# Substitutions in a nanobody against a CARD domain-containing protein

The target is a CARD domain-containing protein from Serrasalmidae.

Target sequence: MVSYLISCCLQSKVFAPKNFVDSIRDQLIQRVSLVMPLADVLKSKEMLQKEAYAIIKAEKTPQDKMRALYDALDTEGRAAKAAFYEALKDQNPHLVKELVNGKIMRNWGQDSACYRKQMLK

Starting nanobody, numbered sequentially along the chain: QVQLQESGGGLEQPGGSLRLSCATSGVISDLALVGWYRQAPGKQRELVATFSYDGRTKYADFVEGRFTISRDNAKNTVYLQMNGLRPEDTAVYYCHAMRVDLDTLLVKQYWGQGTQVTVSS

Predicted starting complex, target first:
Amino acid sequence: MVSYLISCCLQSKVFAPKNFVDSIRDQLIQRVSLVMPLADVLKSKEMLQKEAYAIIKAEKTPQDKMRALYDALDTEGRAAKAAFYEALKDQNPHLVKELVNGKIMRNWGQDSACYRKQMLK
Amino acid sequence: QVQLQESGGGLEQPGGSLRLSCATSGVISDLALVGWYRQAPGKQRELVATFSYDGRTKYADFVEGRFTISRDNAKNTVYLQMNGLRPEDTAVYYCHAMRVDLDTLLVKQYWGQGTQVTVSS
């Protein structure tokens, strides 16, 4: 019944993979230790150009590899970011679940007052 | 899809205690938020307590330390321990859950059917 009804604030906000991927950049830079397996998936799907892949591989730290990966994602656009989300979900499922829930709880804190007004009328 | 089943409601005297239970059909630790709402006749549904994915709890001001929300992940059950019951606590109590579908990044909300709590004056 109410699964169809989303709070006024949540209904205006769609969690598209691109928007989520952009929002978690800093968290991934700090928390993902194995960046090349993610880059490998993108390369195999032709979502990452050979030059960009080489730049990512050449970086010395996971943090800089992730920064370089994000630079490439920003160039490639929405489809590459969707493929990156799928790879991230497959390879780091607990991290993805934590980050998704964290985003929802942050938004719910803002939106729960709005949601209460809508539902309580 | 998550189904919620409340139990534990009933008739109590002022100052008495009840423990409400909400069994979930899904893995409760996967939910971003679980909680309890209540609705008295002629009044709007109002938040009572929440238990977040990260273990944080929140309570409405009217709870005044009398109620405790808890979660048992092994039993996929959330509880509301209600102590110091007052006539104004008389309401239908609803279990609520919030989940994000990791494949679609859509927020889903779920409600139970409610359990009646009656505190006689």

Every structure and binding outcome here comes from computation, and none has been measured.

## Ser52Tyr + Leu106Gln

Q: In the starting nanobody, our baseline, Ser52 in CDR2 grazes target Met105, and Leu106 in CDR3 has no lasting contact. Claim: Ser52Tyr + Leu106Gln is predicted to make a better binder. Agree or disagree?

A: Agree, it is predicted to bind better and becomes the baseline. Tyr52 rests against target Met105, while Gln106 only brushes target Gln11. The pose shifts, bringing binder Ala32 and Leu33 against target Ile104. An aromatic ring plausibly suits methionine's flexible, nonpolar side chain, although neither substitution is tested alone.

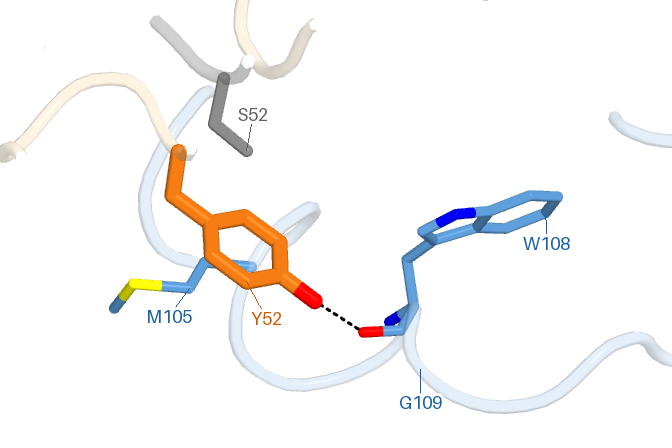
Ser52Tyr beside target Met105 and Trp108, with the old side chain gray, the new one orange and target residues blue. Dashes in these pictures mark polar contacts in a single prediction; the text counts only contacts that most of the models share.

## Asp54Leu + Val100Leu

Q: Binder Asp54 in CDR2 lies against target Met105, and binder Val100 in CDR3 meets the target's Phe15, Val100 and Ile104. Would Asp54Leu + Val100Leu bind any differently from the baseline?

A: Yes, far more weakly by prediction, so the baseline stays. Leu54 finds no stable partner, and Leu100 loses target Phe15. Extra hydrophobic bulk apparently helps little unless its shape fits, though either substitution could be responsible.

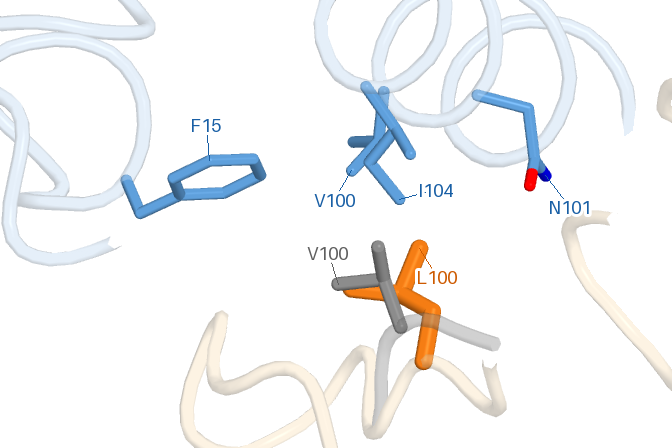
Binder Val100Leu among target Phe15, Val100 and Ile104.

## Asp103Asn

Q: Binder Asp103 in CDR3 forms a salt bridge with target Lys89. Is Asp103Asn predicted to improve on the baseline?

A: No, the two are predicted to be roughly equal, and we keep aspartate. Asn103 hydrogen-bonds to the same lysine, which suggests that the negative charge is dispensable here.

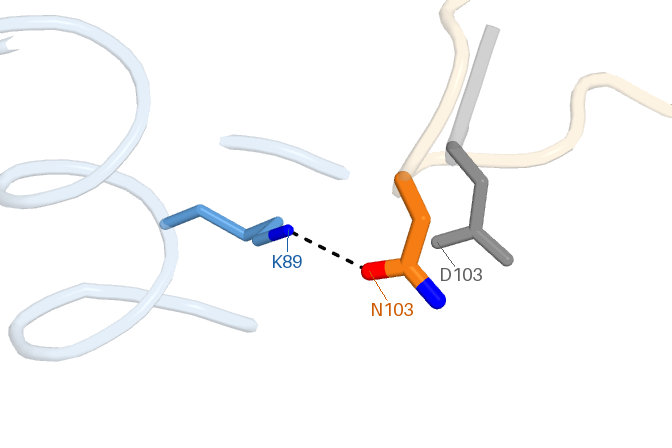
Asp103Asn next to target Lys89.

## Tyr53Asn

Q: Binder Tyr53 in CDR2 covers target Asn101, Gly102 and Met105. Claim: Tyr53Asn beats the baseline in predicted binding. Agree or disagree?

A: Disagree; it is computed to bind worse, and tyrosine stays. Of those target residues, Asn53 reaches only Asn101, and the pose shifts. Glycine leaves an open patch on a helix, which tyrosine's flat ring probably covers better than a short amide can.

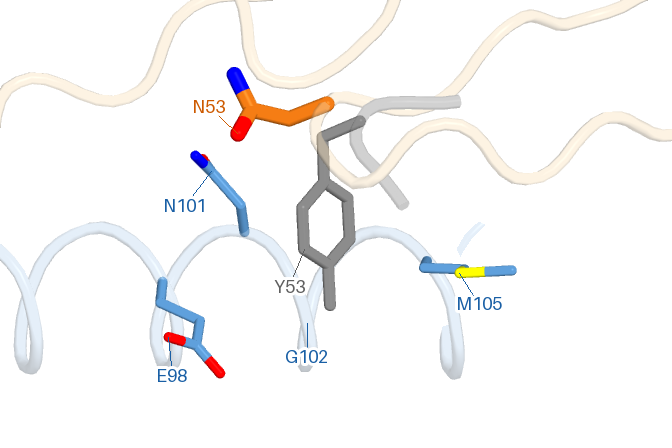
Tyr53Asn facing target Asn101, Gly102 and Met105.

## His96Arg + Leu105Trp

Q: In the binder's CDR3, His96 touches target Trp108. Binder Leu105 nestles among target Phe15, Pro17, Phe20 and Tyr85, with a backbone hydrogen bond to target Gln11. Would His96Arg + Leu105Trp change binding relative to the baseline?

A: Yes, modelled binding is much weaker, and the candidate is dropped. Arg96 leaves target Trp108. Trp105 reaches target Val100 and Ile104 and hydrogen-bonds to Tyr85, but gives up Pro17 and the bond to Gln11. In the shifted pose, binder Ala32 and Leu33 lose target Ile104. The larger side chains may make local contacts at the expense of the overall fit.

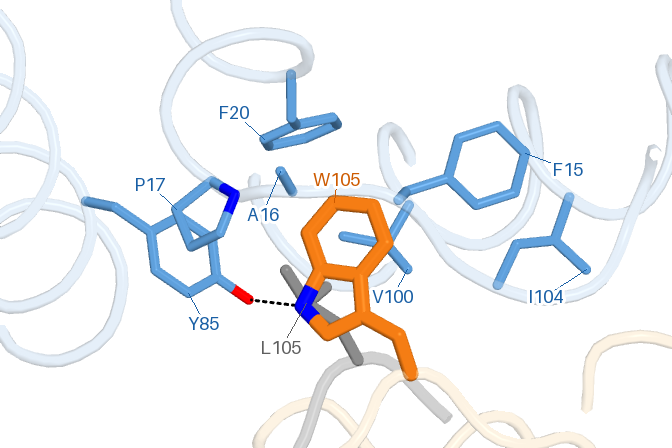
Leu105Trp among target Phe15, Pro17, Phe20 and Tyr85.

## Met98Val

Q: Binder Met98 in CDR3 leans on target Trp108. Would you expect Met98Val to improve on the baseline?

A: Yes, it is a predicted improvement and becomes the baseline. Val98 touches both Ile104 and Trp108 of the target, and binder Gln109 also settles against that tryptophan. A compact, branched side chain probably fits this hydrophobic spot well, with less flexibility to lose than methionine.

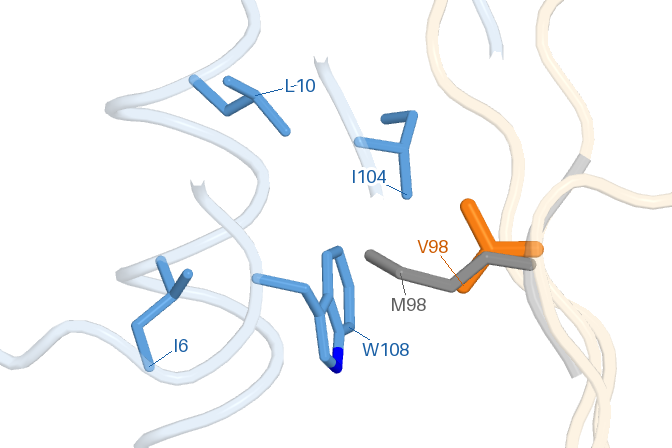
Met98Val near target Ile104 and Trp108.

## Tyr52Val + Tyr53Met

Q: In the binder's CDR2, Tyr52 and Tyr53 both meet target Met105, and Tyr53 also covers target Asn101 and Gly102. Claim: Tyr52Val + Tyr53Met is a better predicted binder than the baseline. Agree or disagree?

A: Disagree; predicted binding is far worse, so both tyrosines remain. Val52 still touches target Met105, but Met53 lies against target Lys97 and Asn101. The pose moves, and CDR3 loses contacts with target Phe15, Ile104 and Trp108. One or both rings may help seat the whole nanobody.

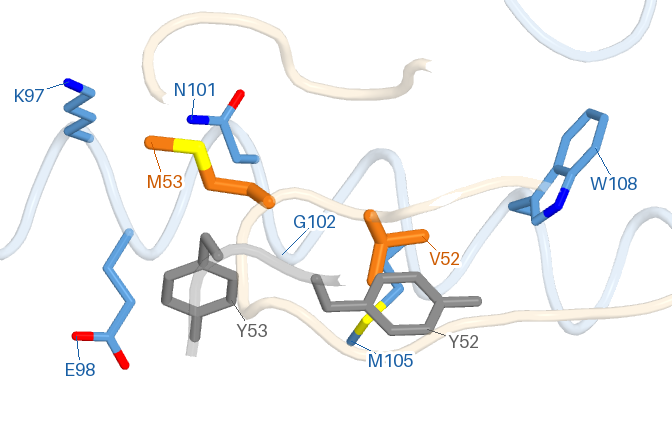
Tyr52Val + Tyr53Met alongside target Lys97, Asn101, Gly102 and Met105.

## Val100Asp + Asp103Thr

Q: In CDR3, binder Val100 sits against target Phe15, Val100 and Ile104, while binder Asp103 pairs with target Lys89. Would Val100Asp + Asp103Thr bind differently from the baseline?

A: Yes, it is computed to bind far more weakly and is set aside. Asp100 forms a salt bridge with target Lys97 but leaves Phe15 and Ile104, and binder Asp30 loses its own bridge to that lysine. Thr103 only skims target Glu86 and Lys89. Placing a charge on a hydrophobic patch is a likely cost, though the pair does not isolate it.

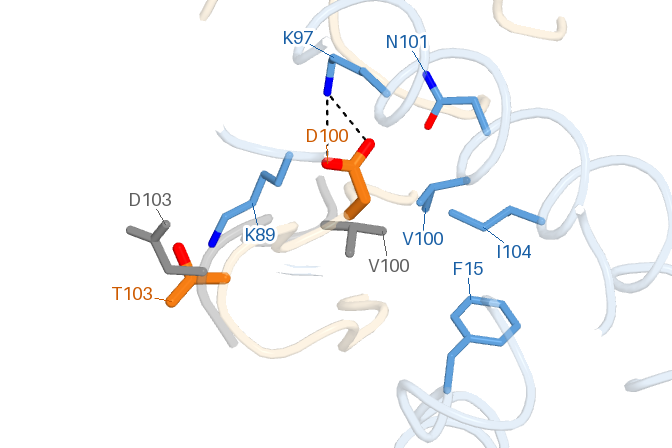
Binder Val100Asp + Asp103Thr with target Phe15, Lys89, Lys97 and Ile104.

## Asp30Trp

Q: Binder Asp30 in CDR1 makes a salt bridge with target Lys97. Can you say whether Asp30Trp is predicted to improve on the baseline?

A: It is a predicted step backward, and aspartate stays. Trp30 lies along target Lys97 and makes a backbone hydrogen bond to target Asn101, while binder Val98 loses target Ile104. The salt bridge is gone, but that need not be the cause: the bulky ring may disturb packing elsewhere.

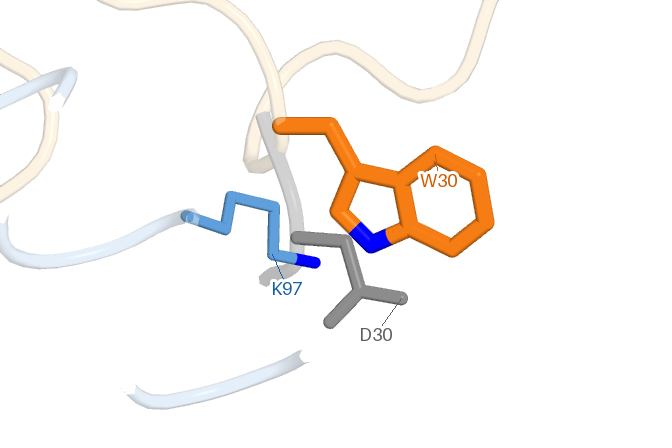
Asp30Trp beside target Lys97.

## Val98Ser + Val107Ile

Q: In CDR3, binder Val98 touches target Ile104 and Trp108. Binder Val107 meets target Phe15 and Ile104, with a backbone hydrogen bond to Gln11. Claim: Val98Ser + Val107Ile is modelled to bind better than the baseline. Agree or disagree?

A: Disagree; it is modelled to bind much worse, and the baseline holds. Ser98 has no persistent contact, while Ile107 keeps target Phe15 and Ile104 but lacks the hydrogen bond. Small, polar serine probably leaves hydrophobic surface uncovered, although this candidate alone cannot divide the blame.

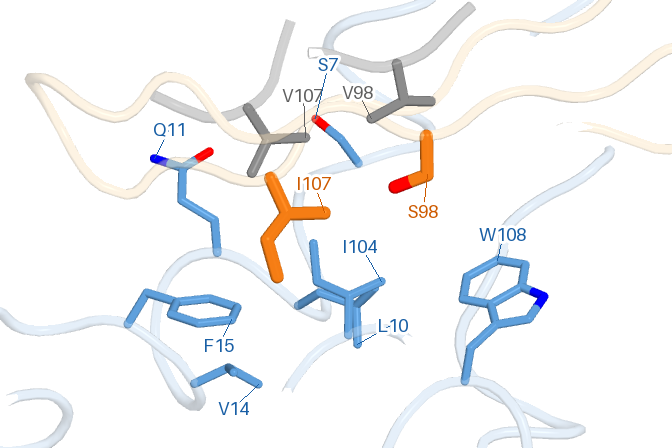
Val98Ser + Val107Ile near target Gln11, Phe15, Ile104 and Trp108.

## Tyr53Trp + Val98Met

Q: Binder Tyr53 in CDR2 spans target Asn101, Gly102 and Met105, and binder Val98 in CDR3 meets target Ile104 and Trp108. Would Tyr53Trp + Val98Met alter binding from the baseline?

A: Yes, predicted binding is far weaker, and neither is kept. Trp53 loses target Met105, while Met98 trades target Ile104 for Met105 and Tyr115 in a shifted pose. Methionine has already fared worse than valine here, so its return plausibly explains part of the loss. The larger ring may add to it.

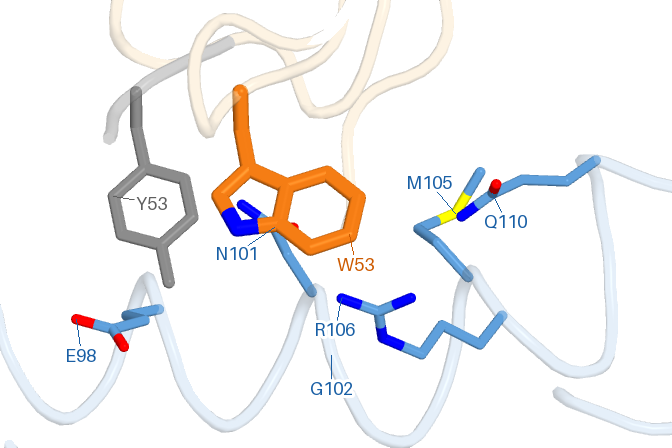
Tyr53Trp facing target Asn101, Gly102 and Met105.

## Leu31Ile + Val107Ile

Q: Binder Leu31 in CDR1 just brushes target Asn101. Binder Val107 in CDR3 touches target Phe15 and Ile104 and has its backbone bond to Gln11. Is Leu31Ile + Val107Ile a predicted improvement on the baseline?

A: Yes, predicted binding improves, and this becomes the baseline. Ile31 makes no lasting contact. Ile107 keeps valine's interactions and also fits against target Ser7, Leu10 and Gln11. Its extra carbon plausibly fills space along that helix, though an indirect effect of Ile31 remains possible. The result also points to serine as the likelier problem in Val98Ser + Val107Ile.

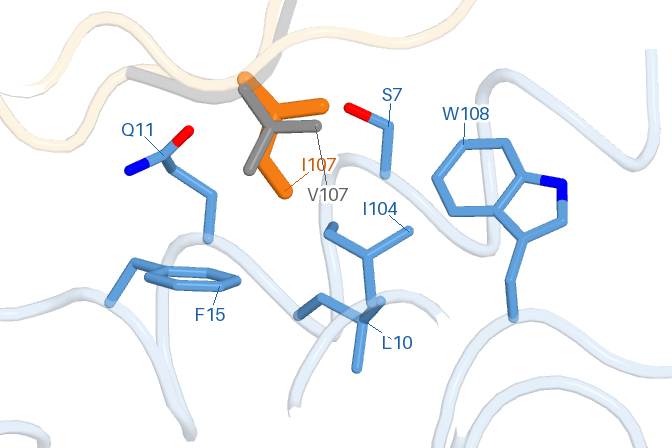
Val107Ile among target Ser7, Leu10, Gln11, Phe15 and Ile104.

## Val98Arg + Ile107Pro

Q: In CDR3, binder Val98 rests on target Ile104 and Trp108, while binder Ile107 contacts target Ser7, Leu10, Gln11, Phe15 and Ile104. Claim: Val98Arg + Ile107Pro is computed to outperform the baseline. Agree or disagree?

A: Disagree; computed binding is far worse, and the baseline stands. Arg98 gains a salt bridge with target Asp111 but loses Trp108, and Pro107 merely grazes target Leu10. The pose shifts, and binder positions 105 and 107 lose their backbone bonds to target Gln11. Proline lacks an amide hydrogen and constrains the backbone, so it may disrupt this stretch, while arginine may suit the hydrophobic site poorly.

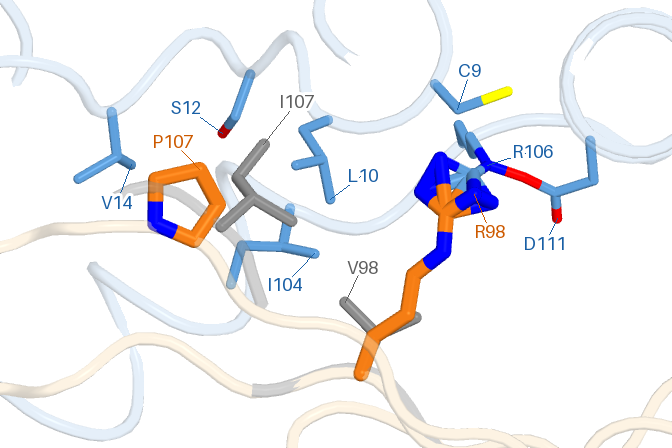
Val98Arg + Ile107Pro near target Leu10, Ile104 and Asp111, with the old binder laid onto the new pose.

## Asp30Gln + Asp103Asn

Q: Binder Asp30 in CDR1 and Asp103 in CDR3 form salt bridges with target Lys97 and Lys89, respectively. Would Asp30Gln + Asp103Asn bind any differently from the baseline?

A: No, predicted binding is essentially unchanged, and we keep the baseline. Gln30 lies against target Lys97 with a backbone hydrogen bond to Asn101, and Asn103 hydrogen-bonds to target Lys89. Neither bridge seems essential, which supports bulk as the trouble with Asp30Trp.

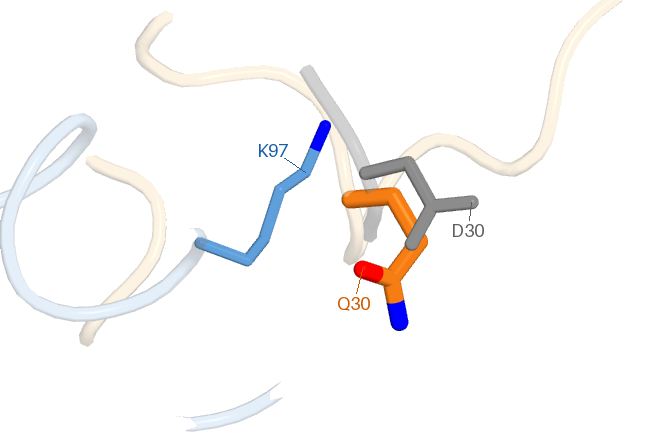
Asp30Gln beside target Lys97.

## Tyr52Val + Leu102Phe

Q: Binder Tyr52 in CDR2 rests on target Met105. Binder Leu102 in CDR3 touches target Lys97 and Val100, with a backbone hydrogen bond to Tyr85. Would you expect Tyr52Val + Leu102Phe to improve on the baseline?

A: No, it is a large predicted step backward and is discarded. Both new residues keep the same partners, so their own contacts do not explain the result. The pose does shift, separating binder Leu33 from target Ile104 and binder Asp54 from target Met105. Both candidates carrying Tyr52Val fare poorly, hinting that this ring matters, but neither isolates it.

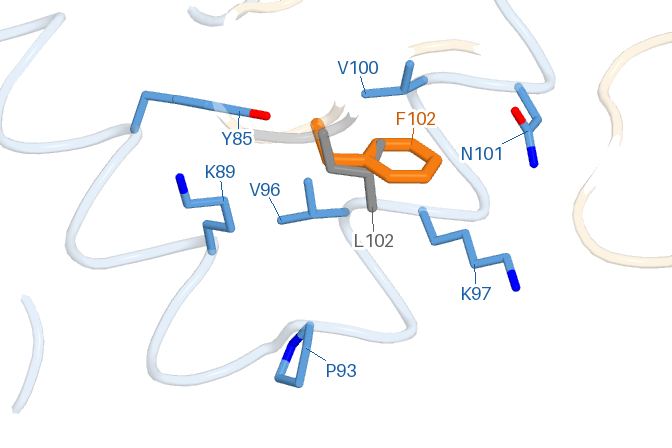
Leu102Phe near target Tyr85, Lys97 and Val100.

## Arg56Gln + Asp103Ile

Q: Binder Arg56 in CDR2 lies against target Met105, and binder Asp103 in CDR3 pairs with target Lys89. Claim: Arg56Gln + Asp103Ile is predicted to bind better than the baseline. Agree or disagree?

A: Disagree; the prediction is about equal, so the baseline stays. Gln56 still meets target Met105, while Ile103 only skims target Tyr85 and Lys89. Binder Asp30 also loses its bridge to target Lys97. Once again, these charges appear to contribute little.

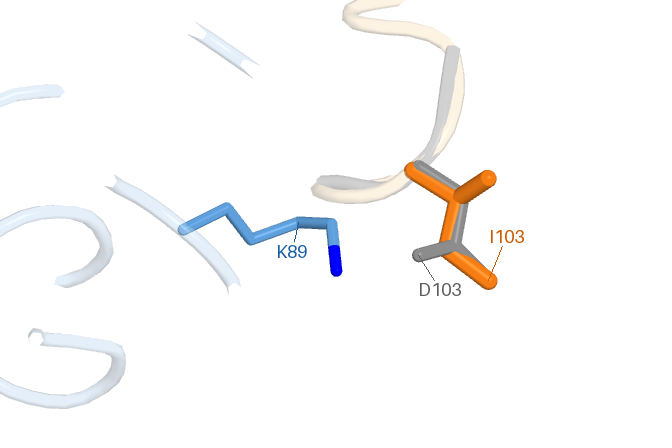
Asp103Ile next to target Lys89.

## The resulting design and what the target wants

The best design carries Leu31Ile + Ser52Tyr + Met98Val + Leu106Gln + Val107Ile. It is predicted to bind far better than the starting nanobody, with a confidently modelled interface.

Its sequence: QVQLQESGGGLEQPGGSLRLSCATSGVISDIALVGWYRQAPGKQRELVATFYYDGRTKYADFVEGRFTISRDNAKNTVYLQMNGLRPEDTAVYYCHAVRVDLDTLQIKQYWGQGTQVTVSS

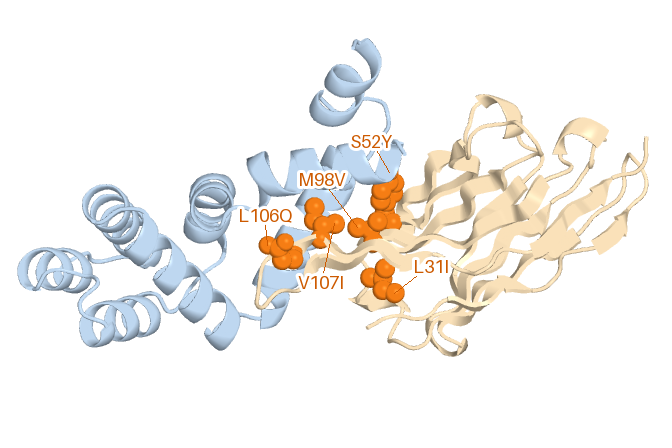
The whole final complex, with the target pale blue, the binder pale orange and side chains that differ from the start shown as orange spheres.

The predictions favor a CDR3 that lays closely fitting aliphatic side chains across the target's helices. On the binder, that means valine at 98 against target Ile104 and Trp108, valine at 100 against target Phe15, Val100 and Ile104, leucine at 105 among target Phe15, Pro17, Phe20 and Tyr85, and isoleucine at 107 reaching target Ser7 and Leu10. Backbone hydrogen bonds accompany this packing, from binder 105 and 107 to target Gln11 and from binder Leu102 to target Tyr85.

In CDR2, the predictions favor tyrosines at 52 and 53, which finish against target Met105 and Asn101, respectively. Of these packing preferences, only binder Val98 and Tyr53 rest on single substitutions, and the others are inferred from pairs.

Binder positions 30, 56 and 103 appear more forgiving and accept neutral replacements, though tryptophan at 30 is disfavored. The predictions argue against polar or charged residues at 98 and 100, proline at 107, and larger rings at 53, 102 and 105. Above all, they favor preserving the hydrophobic fit over trading it for a new salt bridge.